# Side-chain replacements in a nanobody against a DinB family protein

This site on a DinB family protein from Flavobacteriaceae poses a mixed chemical problem: a binder must cover aromatic side chains while accommodating nearby charges and backbone groups that would otherwise hydrogen bond to water. The binder here is a 122-residue nanobody. All structures and binding effects are predicted by computation, not measured in a laboratory.

Target sequence: MNVDVIKKQIAIHLDGGKAFMPIQNLITEIPYDKLGIRPHNLPYSIYELFYHIIFAQKDILDYSNSKAYSAANWPKDYWPEKQKPNNEEEWEDLKAQFFRDKESLKTFFTSEENALDDVVLNSTEHTIIRQVLLVIEHNAYHTGQLLLLCRLLEIHDN

Starting binder sequence: AVQLQASGGGFVQPGGSLRLSCAASGFTVDDAVLGWFRQAPGKEREFVSAIPLFNGGKYYADSVKGRFTISRDNSKNTVYLQMNSLRAEDTATYYCAAELDIFSKDGRFDYWGQGTQVTVSS

This is the structural model for those sequences.
């Protein structure tokens, strides 16, 4: 199997939707007034999870390829300090950021200049393929939680 | 099985130095958040330092900033705490801990080693 086939598969898995509903489909159906609800005393809302997904995938990308990378404080900086967006404009901006950053991830990880076993810029050991698999795994993990939140809030069935 | 072995404690005079080691088995230290905590007699366990190896960060409690340094050696699967300019209030049992669920919001550490005693007295 050649590298081009593998990189095509990486792009497909970064988009998601091959085994479960992709994040992009979930987030477009959520009423604004439900974004800040933490059902059943769960420790996060839909807004908090989606913010976290975006922050973590951007952090993984910047760790991989940014000369200006500075490590964020885990776990505090990976989660928002507020439970809901300030307004609808902030929520729309966050969704737009998700799509832009996903395209940046796909571009970087599938670039012909990047071998999958290359060590990324800000590491002495972490390879590009390790970073790809981490993003895919992280997004799958939190998509499951996001869908569960949508079901608990009766968004997905209504 | 996940195991953490802390060592390197001892008796030291104020202003002295010690280096603690935390040897890990059952996981690679590069895949986790490793931390140091301490507990003095009659007090609650408190955070000292952490190294979340997925992003290269290093974190310190305010009380130890500038005096303590956390580091790792992946070839030995070991995390270190270099403690300089030690003070009497640094006297405690020191524990290393790991969190393998790096996706978690709560920042709790699920795996704990046995403690190593550090005593700072003149």

Numbering is sequential along each chain and follows no antibody scheme. Target residues are labelled as such, and all others belong to the binder, whose binding loops are CDR1, CDR2 and CDR3. Each variant is compared with the parent sequence, the best design up to that point.

## 1. G to E at position 56 and I to N at position 102

G56 in CDR2 grazes target Y63, while I102 in CDR3 hydrogen bonds through its backbone to target W74. One would expect the double variant to bind more weakly than the parent sequence. Its placement on the target is uncertain. Losing a flexible glycine or a nonpolar isoleucine could be responsible, but this variant cannot separate the two.

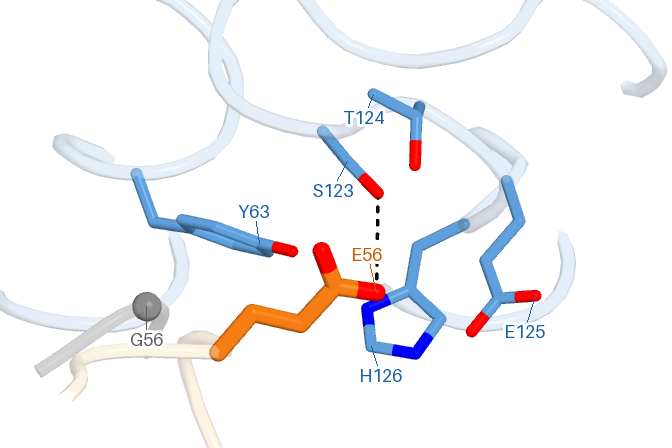
G to E at position 56 near target Y63 and E125, with the old side chain gray, the new one orange and target residues blue. Dashes in these pictures mark polar contacts in a single prediction; the discussion ignores those that don't recur across predictions.

## 2. F to V at position 54

F54 in CDR2 rests against target W74 and Y78. Valine probably leaves the binder less tightly bound, according to the prediction. No reliable binding geometry emerges, and a short, branched side chain may be unable to span the two target rings.

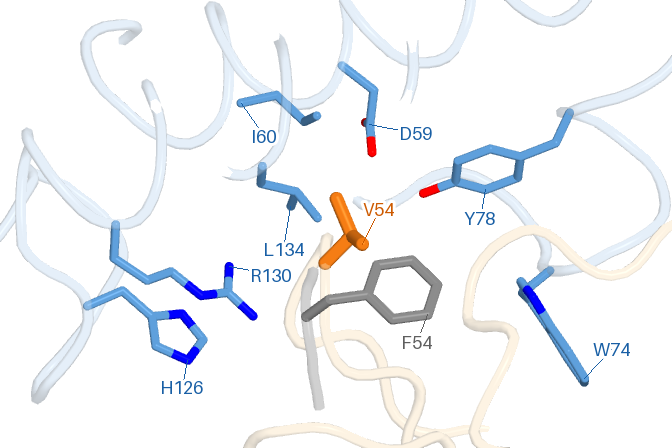
F to V at position 54, with target W74, Y78 and L134.

## 3. F to W at position 54 and S to Y at position 104

F54 meets target W74 and Y78, and S104 in CDR3 lightly touches target W74, P75 and W79. If both replacements are introduced, the predicted result is impaired binding. The new contacts cannot be assigned. Both side chains grow, so crowding is plausible, though neither can be blamed alone.

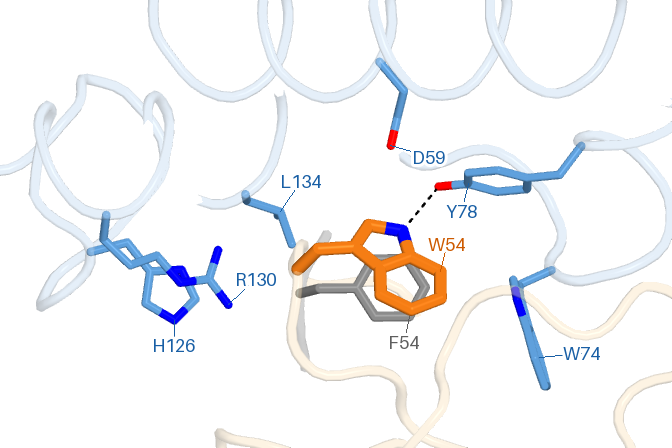
F to W at position 54, with target W74, Y78 and R130.

## 4. Y to F at position 59

Y59 in CDR2 lies against target A72 and N73 and hydrogen bonds to the backbone of target A72 and W74. With phenylalanine here, computed affinity increases, and this variant becomes the parent sequence.

F59 keeps the packing against target A72 and N73 without the hydrogen bonds. The ring therefore appears to be the useful part. A hydroxyl must shed water to enter an interface, and its bonds here may not repay that cost.

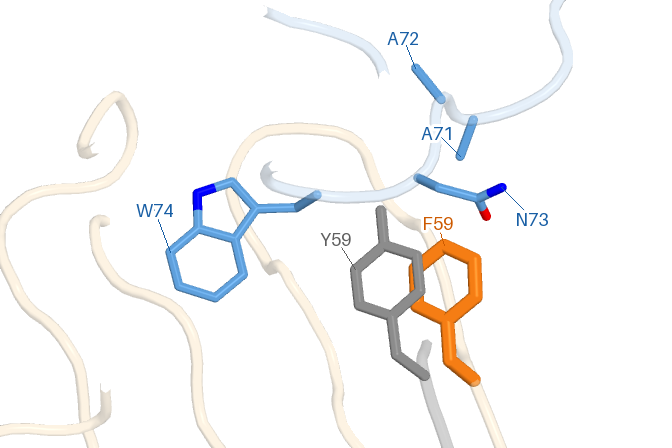
Y to F at position 59, beside target A71, A72, N73 and W74.

## 5. F to W at position 103

In the current parent sequence, F103 in CDR3 sits among target H52, A56, Y78 and H138. After replacement by tryptophan, the binder shows about the same predicted affinity, and F103 stays. W103 retains those partners and adds target L134, suggesting that the site has room for a larger ring but gains little from it.

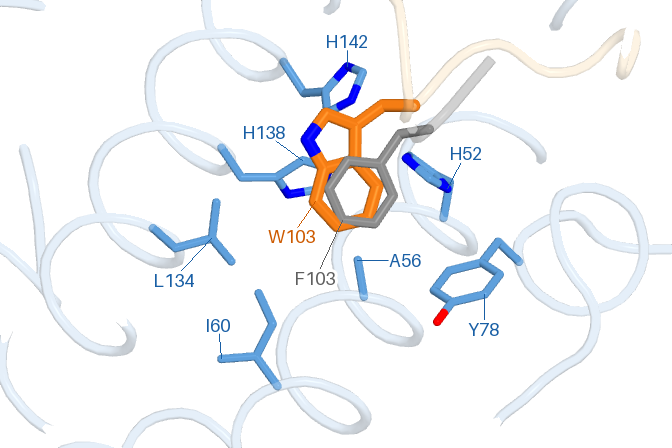
F to W at position 103, among target H52, Y78, L134 and H138.

## 6. N to M at position 55

N55 in CDR2 contacts target Y69 and A71, and hydrogen bonds to target Y78 and the backbone of target A72. The methionine variant would be expected to bind far more weakly. Its bound arrangement is unresolved, but methionine lacks the amide behind those hydrogen bonds, a likely source of the loss.

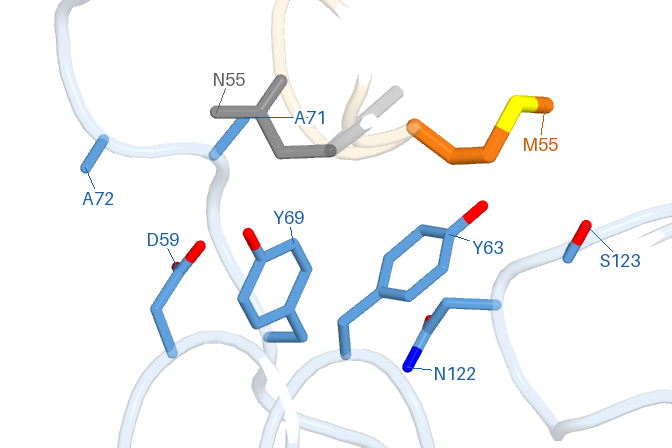
N to M at position 55, laid onto the parent's pose, near target Y69, A71 and A72.

## 7. K to F at position 105

K105 in CDR3 forms a salt bridge with target E48, hydrogen bonds to the backbone of target P43 and leans on target W79, although the like charge of target R38 is close. Phenylalanine is predicted to leave the binder much less tightly bound. No dependable complex results. Removing the repulsion apparently cannot make up for losing the lysine's polar interactions.

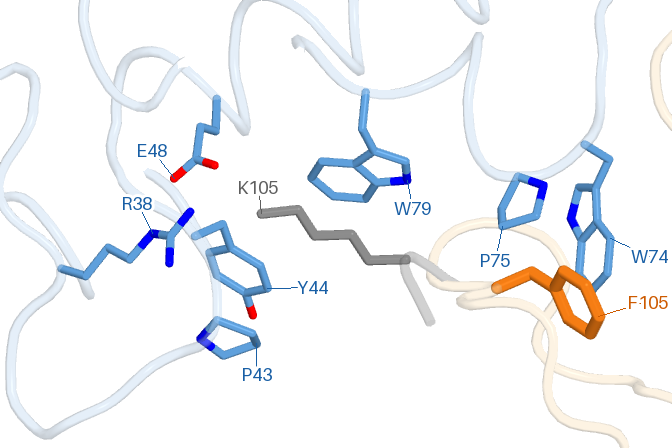
K to F at position 105, laid onto the parent's pose, near target R38, P43, E48 and W79.

## 8. G to Q at position 56

G56 makes only glancing contact with target Y63 and A71. If glutamine is introduced, modelled binding is impaired, and the binder's position becomes uncertain. The loop may need glycine's small size or backbone freedom, which would also fit variant 1.

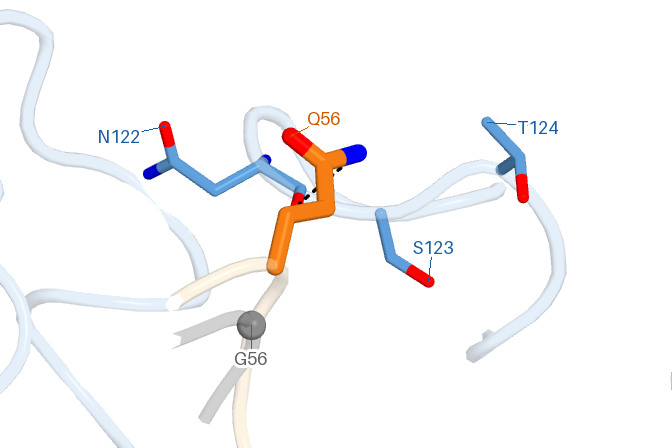
G to Q at position 56, with target S123, T124 and N122.

## 9. F to K at position 59

F59 covers target A72 and N73. With lysine in its place, predicted affinity decreases. K59 only brushes target W74. In addition, P52 and F54 lose their packing against that residue, and N55 loses its hydrogen bond to target Y78. A ring at position 59 may thus help seat the rest of CDR2.

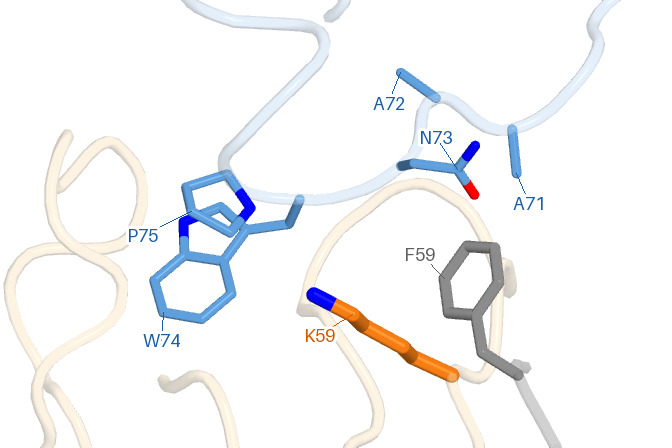
F to K at position 59, beside target A72, N73 and W74.

## 10. K to Y at position 105

K105 engages target E48, P43 and W79. After replacement by tyrosine, the binder shows a large predicted loss in affinity and has no well-defined placement. As in variant 7, a neutral ring seems a poor substitute for a flexible cation, even when it carries a hydroxyl.

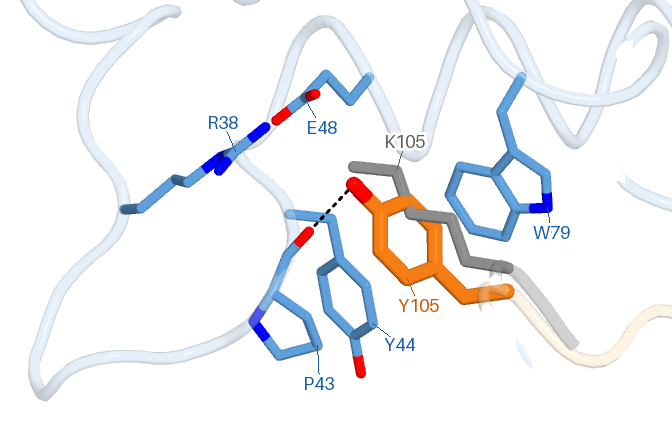
K to Y at position 105, with target P43, E48 and W79.

## 11. F to R at position 54

F54 lies against the rings of target W74 and Y78. One would expect the arginine variant to bind far more weakly than the parent sequence. Its contacts are undetermined, but it likely gives up aromatic packing while bringing positive charge near target R130.

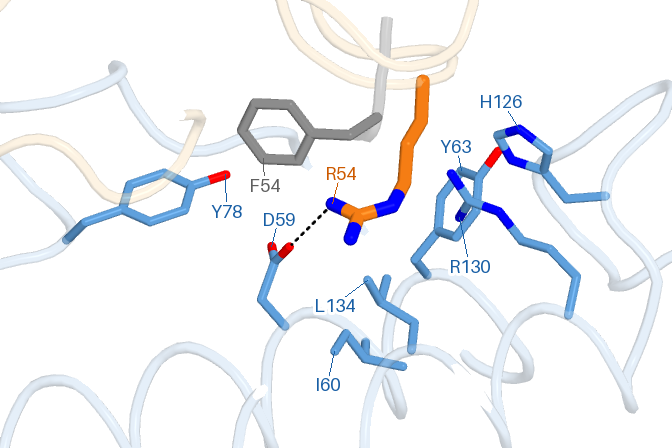
F to R at position 54, with target D59, Y78 and R130.

## 12. N to Y at position 55

N55 links target Y78 and the backbone of target A72 through hydrogen bonds. Tyrosine probably leaves binding much weaker, as modelled, and yields no trustworthy geometry. Although tyrosine can hydrogen bond, its hydroxyl lies much farther from the backbone and presumably cannot stand in for the compact amide.

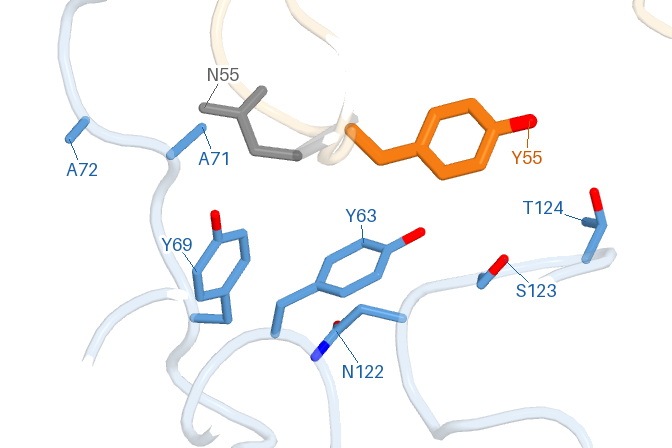
N to Y at position 55, with target Y63, Y69, A71 and A72.

## 13. L to G at position 53

L53 in CDR2 only skims target Y63 and H126. If glycine is introduced, predicted binding improves, and the replacement is carried forward. G53 has the same marginal contacts, while P52 loses its packing against target W74. The contacts do not explain the gain, though a less strained loop is one possibility.

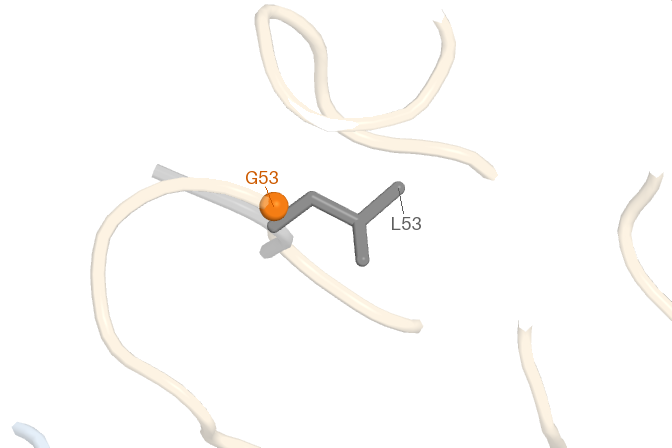
L to G at position 53, with no target residue close enough to be drawn.

## 14. K to G at position 105 and D to M at position 106

K105 holds target E48, P43 and W79, whereas its CDR3 neighbor D106 scarcely reaches target P75. For the double variant, computed affinity decreases.

G105 loses the salt bridge and hydrogen bond and only grazes target W74, P75 and W79. M106 settles against target P43 and W79, while F103 gains contact with target L134 and a hydrogen bond from its backbone to target H52. These additions may partly offset the missing lysine, but the two replacements are not tested separately.

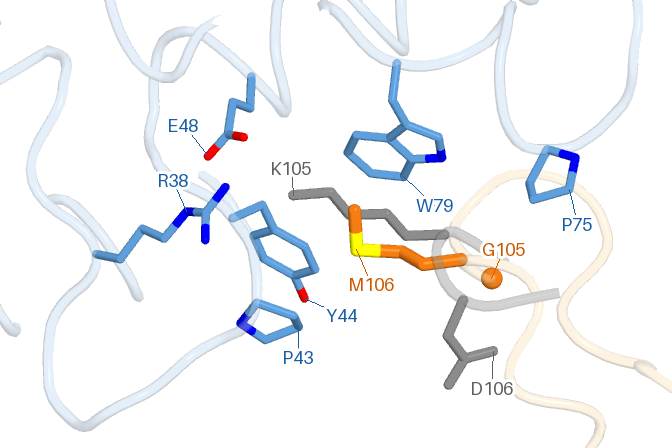
K to G at position 105 and D to M at position 106, with target P43, E48, P75 and W79.

## 15. F to L at position 103

F103 contacts target H52, A56, Y78 and H138. After replacement by leucine, predicted affinity roughly matches that of the parent sequence, which is retained. L103 rests on target H138 and Y141, and D30 gains packing against target H126. Together with variant 5, this suggests that the position accepts hydrophobic side chains of several sizes.

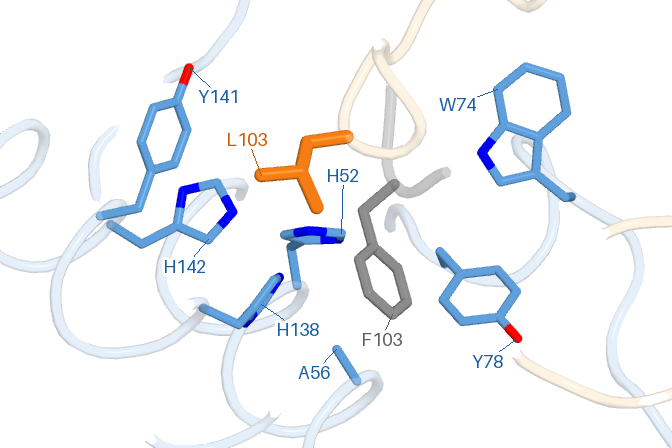
F to L at position 103, among target H52, Y78, H138 and Y141.

## 16. L to M at position 34

L34 in CDR1 has no persistent contact with the target. The methionine variant would be expected to bind more tightly, and it becomes the parent sequence. M34 also lacks a steady partner, but D30 gains packing against target H126, and F103 against target L134. The effect is probably indirect, perhaps through the way the nanobody supports its loops.

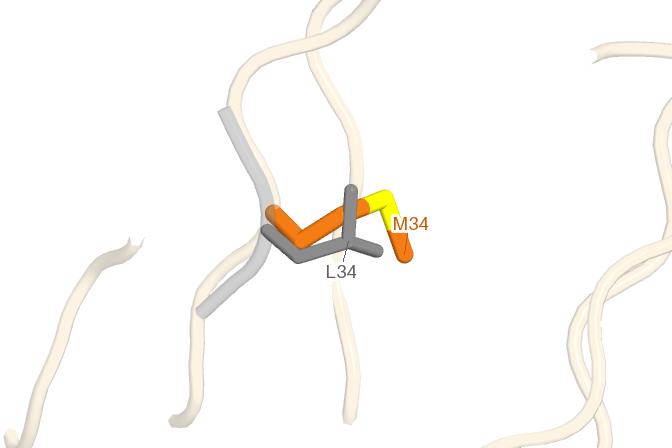
L to M at position 34, with no target residue near enough to be shown.

## 17. N to M at position 55 in the updated parent sequence

With G53 and M34 present, N55 touches target A71 and still hydrogen bonds to target Y78 and the backbone of target A72. Methionine is again predicted to leave the binder far less tightly bound.

M55 lies against target Y63 and Y78 and makes neither hydrogen bond. F54 loses its packing against target W74 as F59 gains it, and F103 shifts from target L134 and Y141 to target H52 and A56. Nonpolar contact apparently cannot replace the amide's directional bonds, which may align the wider interface.

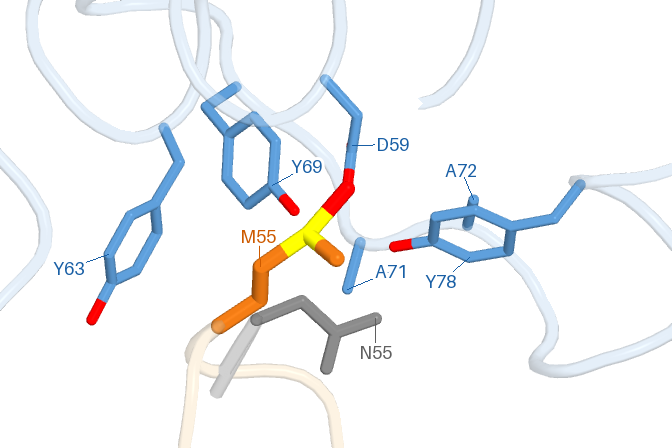
N to M at position 55, with target Y63, A72 and Y78.

## 18. E to A at position 99 and S to T at position 104

In CDR3, E99 rests against target W74, and S104 lightly touches target W74, P75 and W79. If both replacements are introduced, predicted binding improves, and both are kept.

A99 still meets target W74, T104 adds a faint contact with target Y141, and F103 gains packing against target E137. Removing a charge beside the tryptophan may help, as may a more constrained loop with threonine, but the credit belongs to the pair.

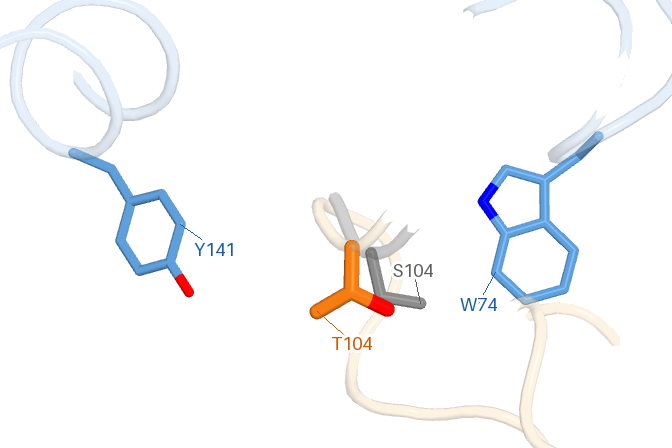
S to T at position 104, with target W74 and Y141.

## The final design and what the target favors

Variant 18 is the best design overall, and its predicted binding is far better than that of the starting sequence. It carries L to M at position 34, L to G at 53, Y to F at 59, E to A at 99 and S to T at 104.

Final binder sequence: AVQLQASGGGFVQPGGSLRLSCAASGFTVDDAVMGWFRQAPGKEREFVSAIPGFNGGKFYADSVKGRFTISRDNSKNTVYLQMNSLRAEDTATYYCAAALDIFTKDGRFDYWGQGTQVTVSS

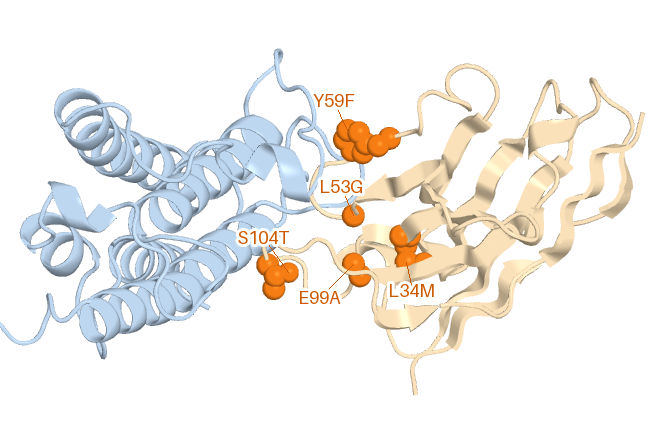
The whole final complex, with the target pale blue, the binder pale orange and side chains that differ from the start as orange spheres.

The final interface is modelled with confidence and centers on target W74, which is surrounded by V33, F54, A99, I102 and F109. D30 and D31 form salt bridges with target R130, D30 hydrogen bonds to target H126, and the binder's framework residue N74 hydrogen bonds to target E125, although no variant tests these three polar positions.

The predictions most strongly favor a compact amide at position 55, bonded to target Y78 and the backbone of target A72, a lysine at 105 paired with target E48, and a phenylalanine at 54 against target W74 and Y78. Position 59 does best with a ring that lacks a hydroxyl, while 103 accepts leucine, phenylalanine or tryptophan. Glycines at 53 and 56, methionine at 34, and alanine at 99 together with threonine at 104 are also favored. The predictions argue against methionine or tyrosine at 55, aromatic rings at 105, long polar side chains at 56, valine at 54, and positive charge at 54 or 59.